User: The target is a dinitrogenase iron-molybdenum cofactor biosynthesis domain-containing protein from Clostridia, and the binder is a nanobody.

Target: MKIAISSLDCGLDSKIDPRFGRAKFIVCYDSNTTDIECIDNSKNYNAVQGAGIKTAELVVQKNCDIVISGYLGPKAFNALNNANVKCYQKDSGTIAEAISEYEAGALSESTQANAKGHW

Starting design: QVQLVESGGGLVQAGGSLRLSCAASGRLSSVLTLGWFRQAPGKERESVAAIFERRDSIHYADSVKGRFTISRDNSKNTVYLQMNSLKPEDTAVYYCAAFNLDERNGGHLKRYWGQGTQVTVSS

The two are predicted to dock like this:
Amino acid sequence: MKIAISSLDCGLDSKIDPRFGRAKFIVCYDSNTTDIECIDNSKNYNAVQGAGIKTAELVVQKNCDIVISGYLGPKAFNALNNANVKCYQKDSGTIAEAISEYEAGALSESTQANAKGHW
Amino acid sequence: QVQLVESGGGLVQAGGSLRLSCAASGRLSSVLTLGWFRQAPGKERESVAAIFERRDSIHYADSVKGRFTISRDNSKNTVYLQMNSLKPEDTAVYYCAAFNLDERNGGHLKRYWGQGTQVTVSS
């Protein structure tokens, strides 16, 4: 299972960026291999519009199964949902904490967008 | 390193109680998550209860809320799971788990598991 997390920096001790589409990095963690890939999202971070849907496309291209983030706009959520990527809410703490809380079943699944557009 | 040894499992009638113990050989206060997981035959392992050390918070699976209590005793380096009002569907192997961030090699998430203790709840 691959877990994508919106992040302020690269690494497991990095802080979550609660803004999915405007995160500078997406950390992709493989729970089977424990491998980490840190994906530079700076093109989407700086986008005038469409950052959320472009970030969602990146996550889908990396074959991630779930996303952990604080805030998802409607277009990003719909793109992820259409690609069968489940979304879980966490808006603070570290990447390692997000992974451990997801694995403990402590994160709530998002069933709708929780940020207005243009994220 | 952390080594975990579970004890306290057994056979109990529905409605009964058991207390599981998990003795640790490392510092439990340095971990991210301490918890209990369970696996019934033919099912995937699932989280039962967890302590998130840095957030100082506890989470329970919905199926056990109000019946199970996780706790720890730092003086004995031990984690407990008090299981009350047991049901046949609680039958499983119960595993103690600790999740650490190993910072020495650039940050790796380490998972430590005990060997498991069987809990069987008869109807």

How does the nanobody sit?

Advisor: The structures and binding effects here are all computed predictions, not measurements. Numbering runs sequentially along each chain, without an antibody scheme.

The nanobody covers the target's helical stretch from Ala96 to Ala104. In CDR1, Leu32 touches target Ala96 and Thr33 hydrogen-bonds to target Ser100. CDR2 lies over target Glu97, Glu101 and the loop after the helix, while framework Ser47 bonds to target Ala104's backbone. CDR3 meets the helix too, reaching across to target Leu12 and Tyr29. This design is our first reference, the best so far against which a trial is judged.

User: The first trial puts valine in place of Phe52, which rests against target Glu101, Ala104 and Ala106. Keep or toss?

Advisor: Keep; predicted binding improves, and this becomes the reference. Val52 touches only target Glu101, but binder Leu32 gains contact with target Glu97 and Ser100. Removing the ring may let CDR1 settle closer to the helix.

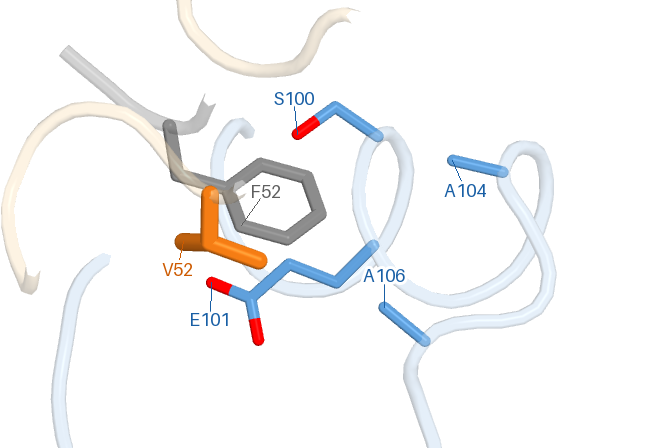
Valine (orange) in place of Phe52 (gray), with target Ser100, Glu101, Ala104 and Ala106 in blue. In every panel, a dashed line is a polar contact in that particular model; the text counts only contacts that most of the models share.

User: Next come histidine in place of Thr33, lysine in place of both Phe99 and Arg111, and valine in place of Gly107. Thr33 and Phe99 share target Ser100 and Ala104, Gly107 grazes target Leu12, and Arg111 bonds to target Tyr29, Ser31 and Glu103. Does this weaken or strengthen the association?

Advisor: Weakens it, by prediction. His33 retains the threonine's partners, Lys99 forms a salt bridge with target Glu103, and Val107 meets target Leu12 and Asp13. Lys111 hardly reaches the target. Losing the arginine's bonds may outweigh the gains, but no change is isolated.

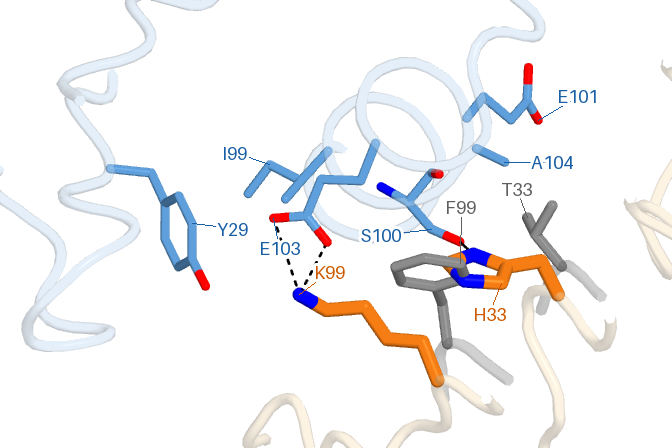
Histidine in place of Thr33 and lysine in place of Phe99, near target Ser100, Glu103 and Ala104.

User: Arg111 hydrogen-bonds to target Tyr29 and the Ser31 backbone, and pairs with target Glu103. Does tyrosine in place of Arg111 improve binding?

Advisor: No, predicted binding is far worse. Tyr111 leans on target Glu103 without the salt bridge or hydrogen bonds. A neutral ring probably cannot replace a charged group that donates bonds in several directions.

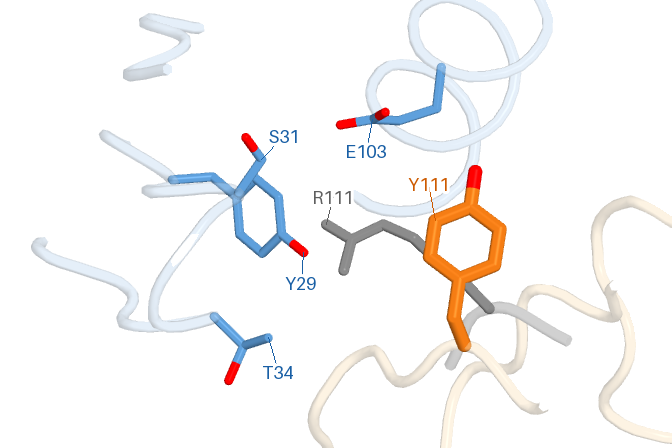
Tyrosine in place of Arg111, with target Tyr29, Ser31 and Glu103.

User: Take tyrosine in place of Leu32, histidine in place of Arg54, valine in place of His59 and arginine in place of Phe99. Leu32 and Phe99 lie on the target helix, Arg54 pairs with target Glu97, and His59 touches target Ala106. Would you keep or drop this variant?

Advisor: Drop it; modelled binding suffers. Tyr32 and Val59 preserve the old contacts, and His54 trades the salt bridge for a hydrogen bond to target Glu101. Arg99 bonds to target Tyr29 and Glu103 but gives up the ring's packing. The new polar bonds may not repay those losses, though blame cannot be assigned individually.

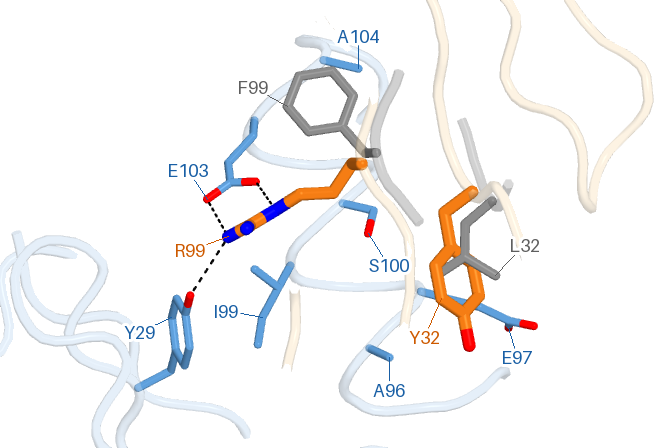
Arginine in place of Phe99 and tyrosine in place of Leu32, with target Tyr29, Glu97, Ser100 and Glu103.

User: Up, down or flat: what does lysine in place of Arg111 do alone, at the site bonding to target Tyr29, Ser31 and Glu103?

Advisor: Down, in the prediction. Lys111 keeps the salt bridge to target Glu103 but loses the hydrogen bonds. Positive charge alone seems insufficient without arginine's broad guanidinium group.

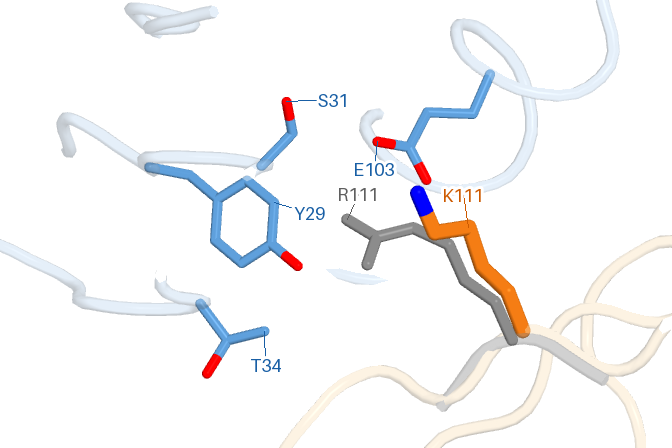
Lysine in place of Arg111, with target Tyr29, Ser31 and Glu103.

User: Now phenylalanine goes in place of Arg55, arginine in place of Leu101, tyrosine in place of Leu109 and isoleucine in place of Arg111. Arg55 sits near target Lys90, both leucines touch target Leu12 and Ala96, and Arg111 holds its network around target Glu103. Keep or toss?

Advisor: Toss; predicted binding worsens greatly. No reliable bound arrangement emerges, so new contacts are unknown. Disturbing CDR3's hydrophobic and polar contacts together is a plausible cause.

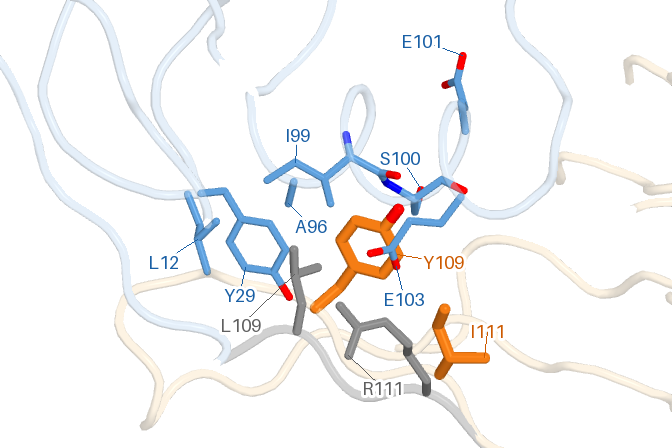
Tyrosine in place of Leu109 and isoleucine in place of Arg111, laid onto the reference pose near target Leu12, Tyr29 and Glu103.

User: Consider glycine in place of Ala50, Arg54 and Arg55, plus phenylalanine in place of His108. Respectively, they touch target Ala104, pair with Glu97, lie near Lys90 and brush Leu12. Weaker or stronger?

Advisor: Much weaker, as computed, and the binder's placement is uncertain. The glycines remove side-chain contacts and could make CDR2 too flexible, although the phenylalanine may also contribute.

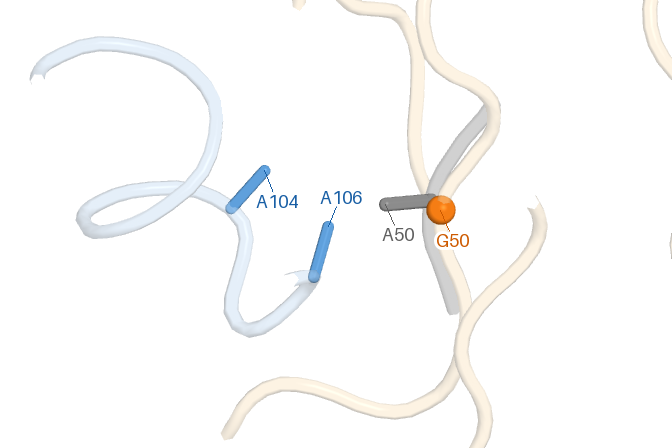
Glycine in place of Ala50, with target Ala104 and Ala106.

User: Leu32 nestles against target Ala96, Glu97 and Ser100. Does tryptophan in place of Leu32 improve binding?

Advisor: No, it is predicted to be far worse. Trp32 finds no stable contact, and binder Leu109 leaves target Leu12 and Ala96. The indole is probably too bulky, shifting the wider interface.

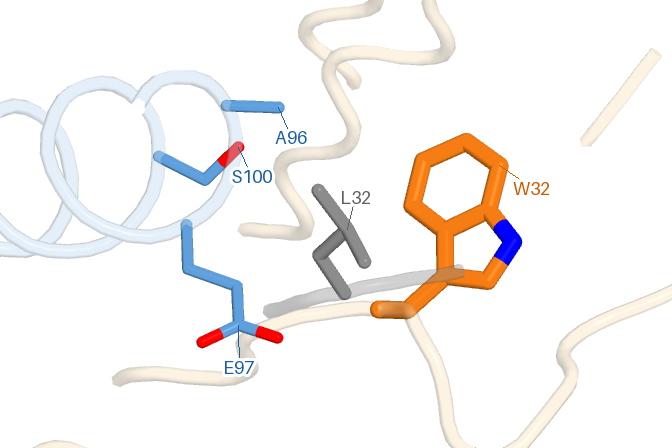
Tryptophan in place of Leu32, with target Ala96, Glu97 and Ser100.

User: Another trial has tryptophan in place of Ala50, histidine in place of Arg54, threonine in place of Arg55 and glutamate in place of Arg111. The originals face target Ala104, Glu97, Lys90 and Glu103, respectively. Keep it or drop it?

Advisor: Drop it; expected binding suffers badly, with no dependable pose to inspect. Glu111 could repel target Glu103, and Trp50 could crowd the helix, but neither effect is separated out.

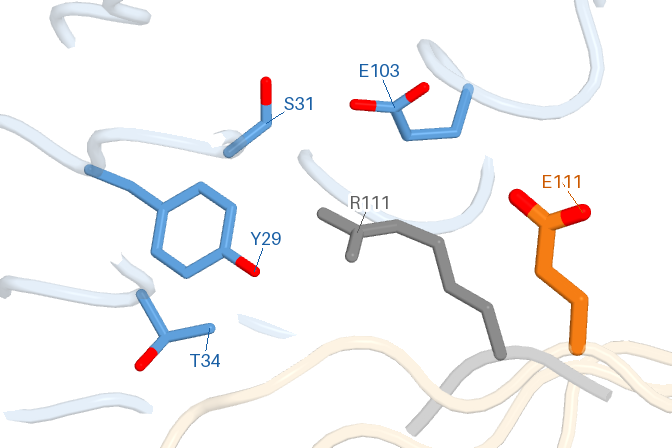
Glutamate in place of Arg111, with target Tyr29, Ser31 and Glu103.

User: What about tyrosine in place of Leu32 by itself, where leucine meets target Ala96, Glu97 and Ser100: up, down or flat?

Advisor: Sharply down, by prediction. Tyr32 holds only target Glu97, and binder Leu109 again loses target Leu12 and Ala96. Tyrosine kept leucine's contacts in the earlier combination, so its fit seems to depend on its neighbours, but no variant with a ring here has helped.

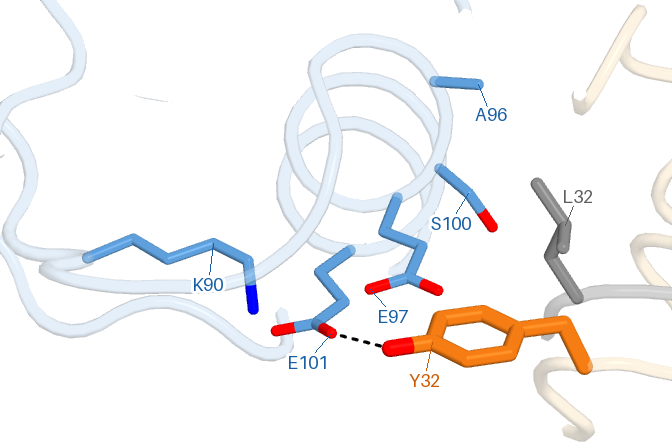
Tyrosine in place of Leu32, with target Ala96, Glu97 and Ser100.

User: Glutamate in place of Leu109, which sits among target Leu12, Tyr29, Ala96 and Ile99: keep or toss?

Advisor: Toss; computed binding falls steeply, and the complex has no trustworthy arrangement. Burying a carboxylate in that hydrophobic patch would likely be costly.

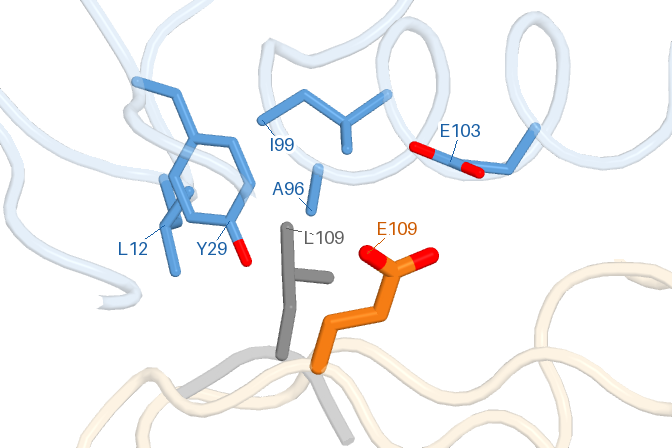
Glutamate in place of Leu109, with target Leu12, Tyr29, Ala96 and Ile99.

User: Does histidine in place of Arg111, the partner of target Tyr29, Ser31 and Glu103, weaken or strengthen the association?

Advisor: Weakens it in the model. His111 makes only a hydrogen bond to target Glu103. Shorter and mostly neutral, it apparently cannot span the site as arginine does.

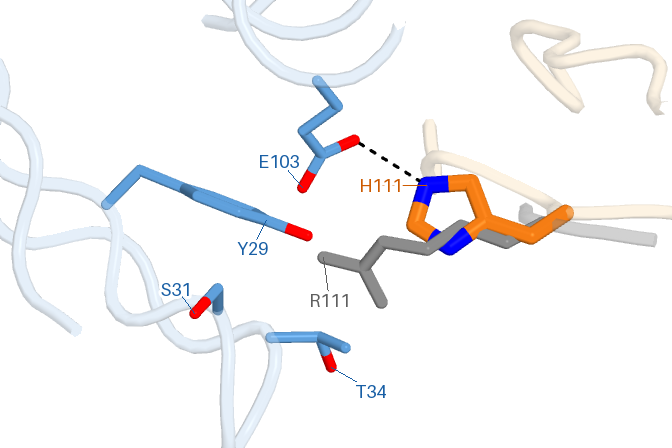
Histidine in place of Arg111, with target Tyr29, Ser31 and Glu103.

User: Take arginine in place of Ala50, isoleucine in place of Arg55, serine in place of Leu109 and lysine in place of Arg111. The originals face the target's Ala104, Lys90, hydrophobic patch and Glu103, respectively. Does binding improve?

Advisor: No, the prediction is far worse, and too uncertain in placement to give contacts. Lys111 already hurts alone; a small polar residue at 109 and a bulky one at 50 may compound that.

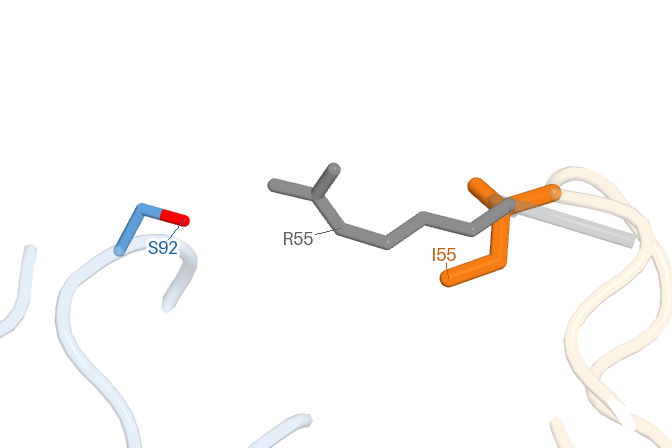
Isoleucine in place of Arg55, laid onto the reference pose near target Ser92.

User: Thr33 hydrogen-bonds to target Ser100 and presses against it and Ala104. Would you keep asparagine in place of Thr33?

Advisor: Drop it; predicted binding suffers greatly. Asn33 bonds to target Ser100's side chain and backbone, yet it and binder Phe37 and Phe99 all lose target Ala104. The longer polar group may disrupt close packing.

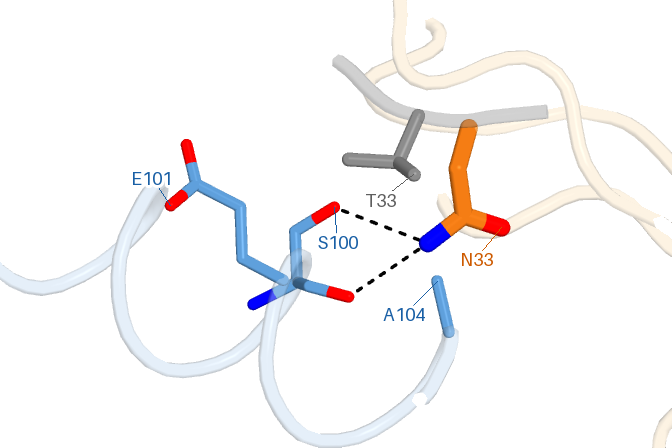
Asparagine in place of Thr33, with target Ser100, Glu101 and Ala104.

User: And alanine in place of Thr33, at that same contact with target Ser100 and Ala104: up, down or flat?

Advisor: Up, as predicted binding goes, so Ala33 joins Val52 in the reference. It only skims those target residues and loses the hydrogen bond. The contacts do not explain the gain, though a small side chain may suit this tight spot.

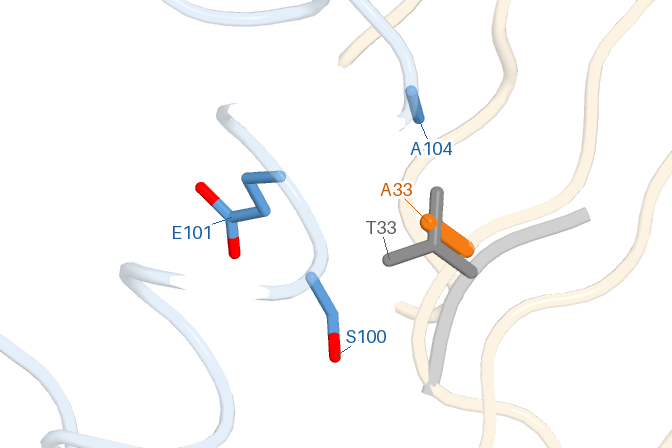
Alanine in place of Thr33, with target Ser100, Glu101 and Ala104.

User: Arginine in place of Gly106, which has no consistent target contact: keep or toss?

Advisor: Either; predicted binding is about the same, so the reference retains glycine. Arg106 just brushes target Leu12 and probably remains mostly in solvent.

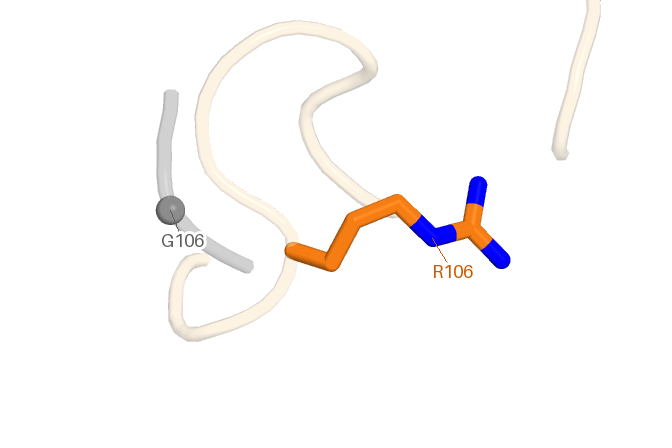
Arginine in place of Gly106, with no target residue close enough to draw.

User: Next are glycine in place of Ser30, aspartate in place of Arg55, glutamine in place of Asn100 and asparagine in place of Gly107. Gly107 grazes target Leu12; the others lack steady contacts. Weaker or stronger?

Advisor: Stronger, by prediction, and all four enter the reference. Asn107 now rests on target Leu12, while the others still make no lasting contact. That packing, altered loop shape or a more suitable charge near target Lys90 might help, but none can be credited alone.

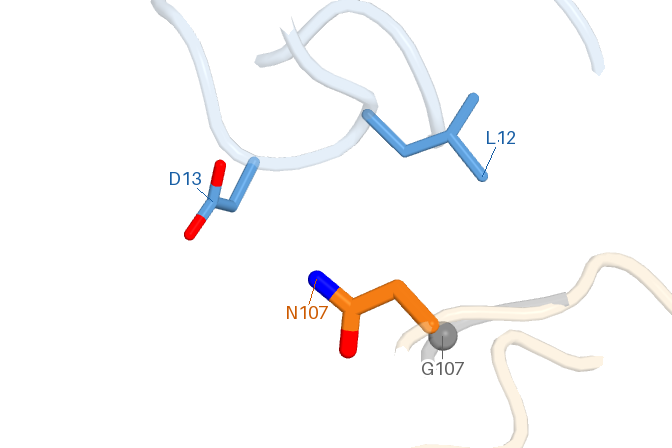
Asparagine in place of Gly107, with target Leu12 and Asp13.

User: Phe99 covers target Ser100, Glu103 and Ala104. Does leucine in place of Phe99 improve binding?

Advisor: No, modelled binding is far worse. Leu99 reaches only target Ser100, and binder Phe37 and Ser47 lose their hold on target Ala104. The broad ring probably helps seat this end of the helix.

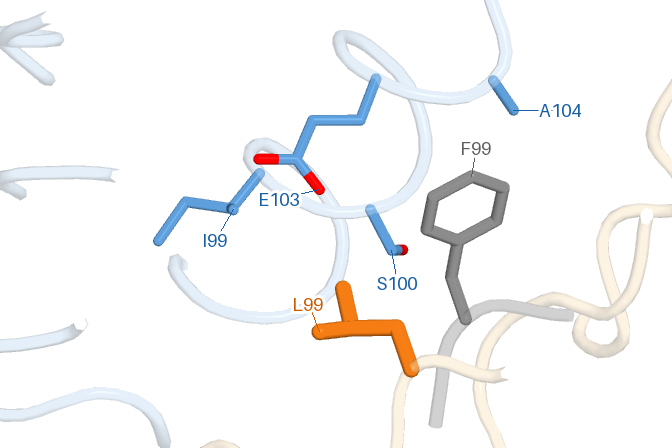
Leucine in place of Phe99, with target Ser100, Glu103 and Ala104.

User: Which design comes out best?

Advisor: The one carrying Gly30, Ala33, Val52, Asp55, Gln100 and Asn107. Its predicted binding is far better than the starting design's, and its interface is modelled with confidence.

Final design: QVQLVESGGGLVQAGGSLRLSCAASGRLSGVLALGWFRQAPGKERESVAAIVERDDSIHYADSVKGRFTISRDNSKNTVYLQMNSLKPEDTAVYYCAAFQLDERNGNHLKRYWGQGTQVTVSS

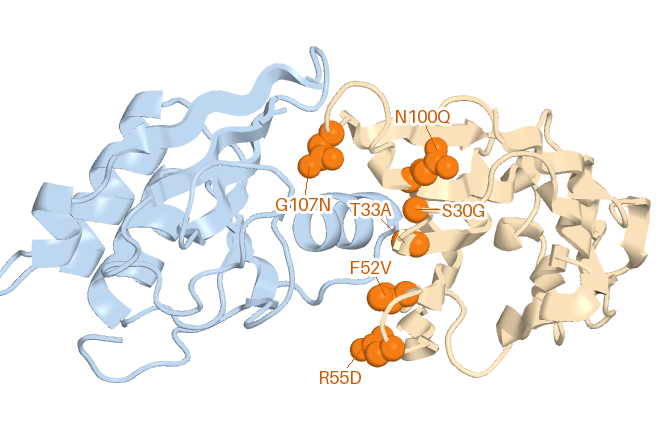
The final complex, with the target pale blue, the binder pale orange and side chains that differ from the start as orange spheres.

User: What does this target want from a binder?

Advisor: The predictions favor arginine at binder position 111, linking target Tyr29, Ser31 and Glu103, and leucine at 109 on the hydrophobic patch of target Leu12, Tyr29, Ala96 and Ile99. Along the helix, they favor leucine at binder position 32, phenylalanine at 99, and compact side chains at 33 and 52. Binder Phe37, Ser47 and Ala50 support the contact around target Ala104, and Arg54 pairs with target Glu97, though these are not tested singly.

They disfavor large rings at 32, negative charge at 109, shrinking 99 to leucine, and replacing Arg111 even with lysine. They also weigh against gaining a hydrogen bond at the expense of close packing on the helix, as asparagine does at 33.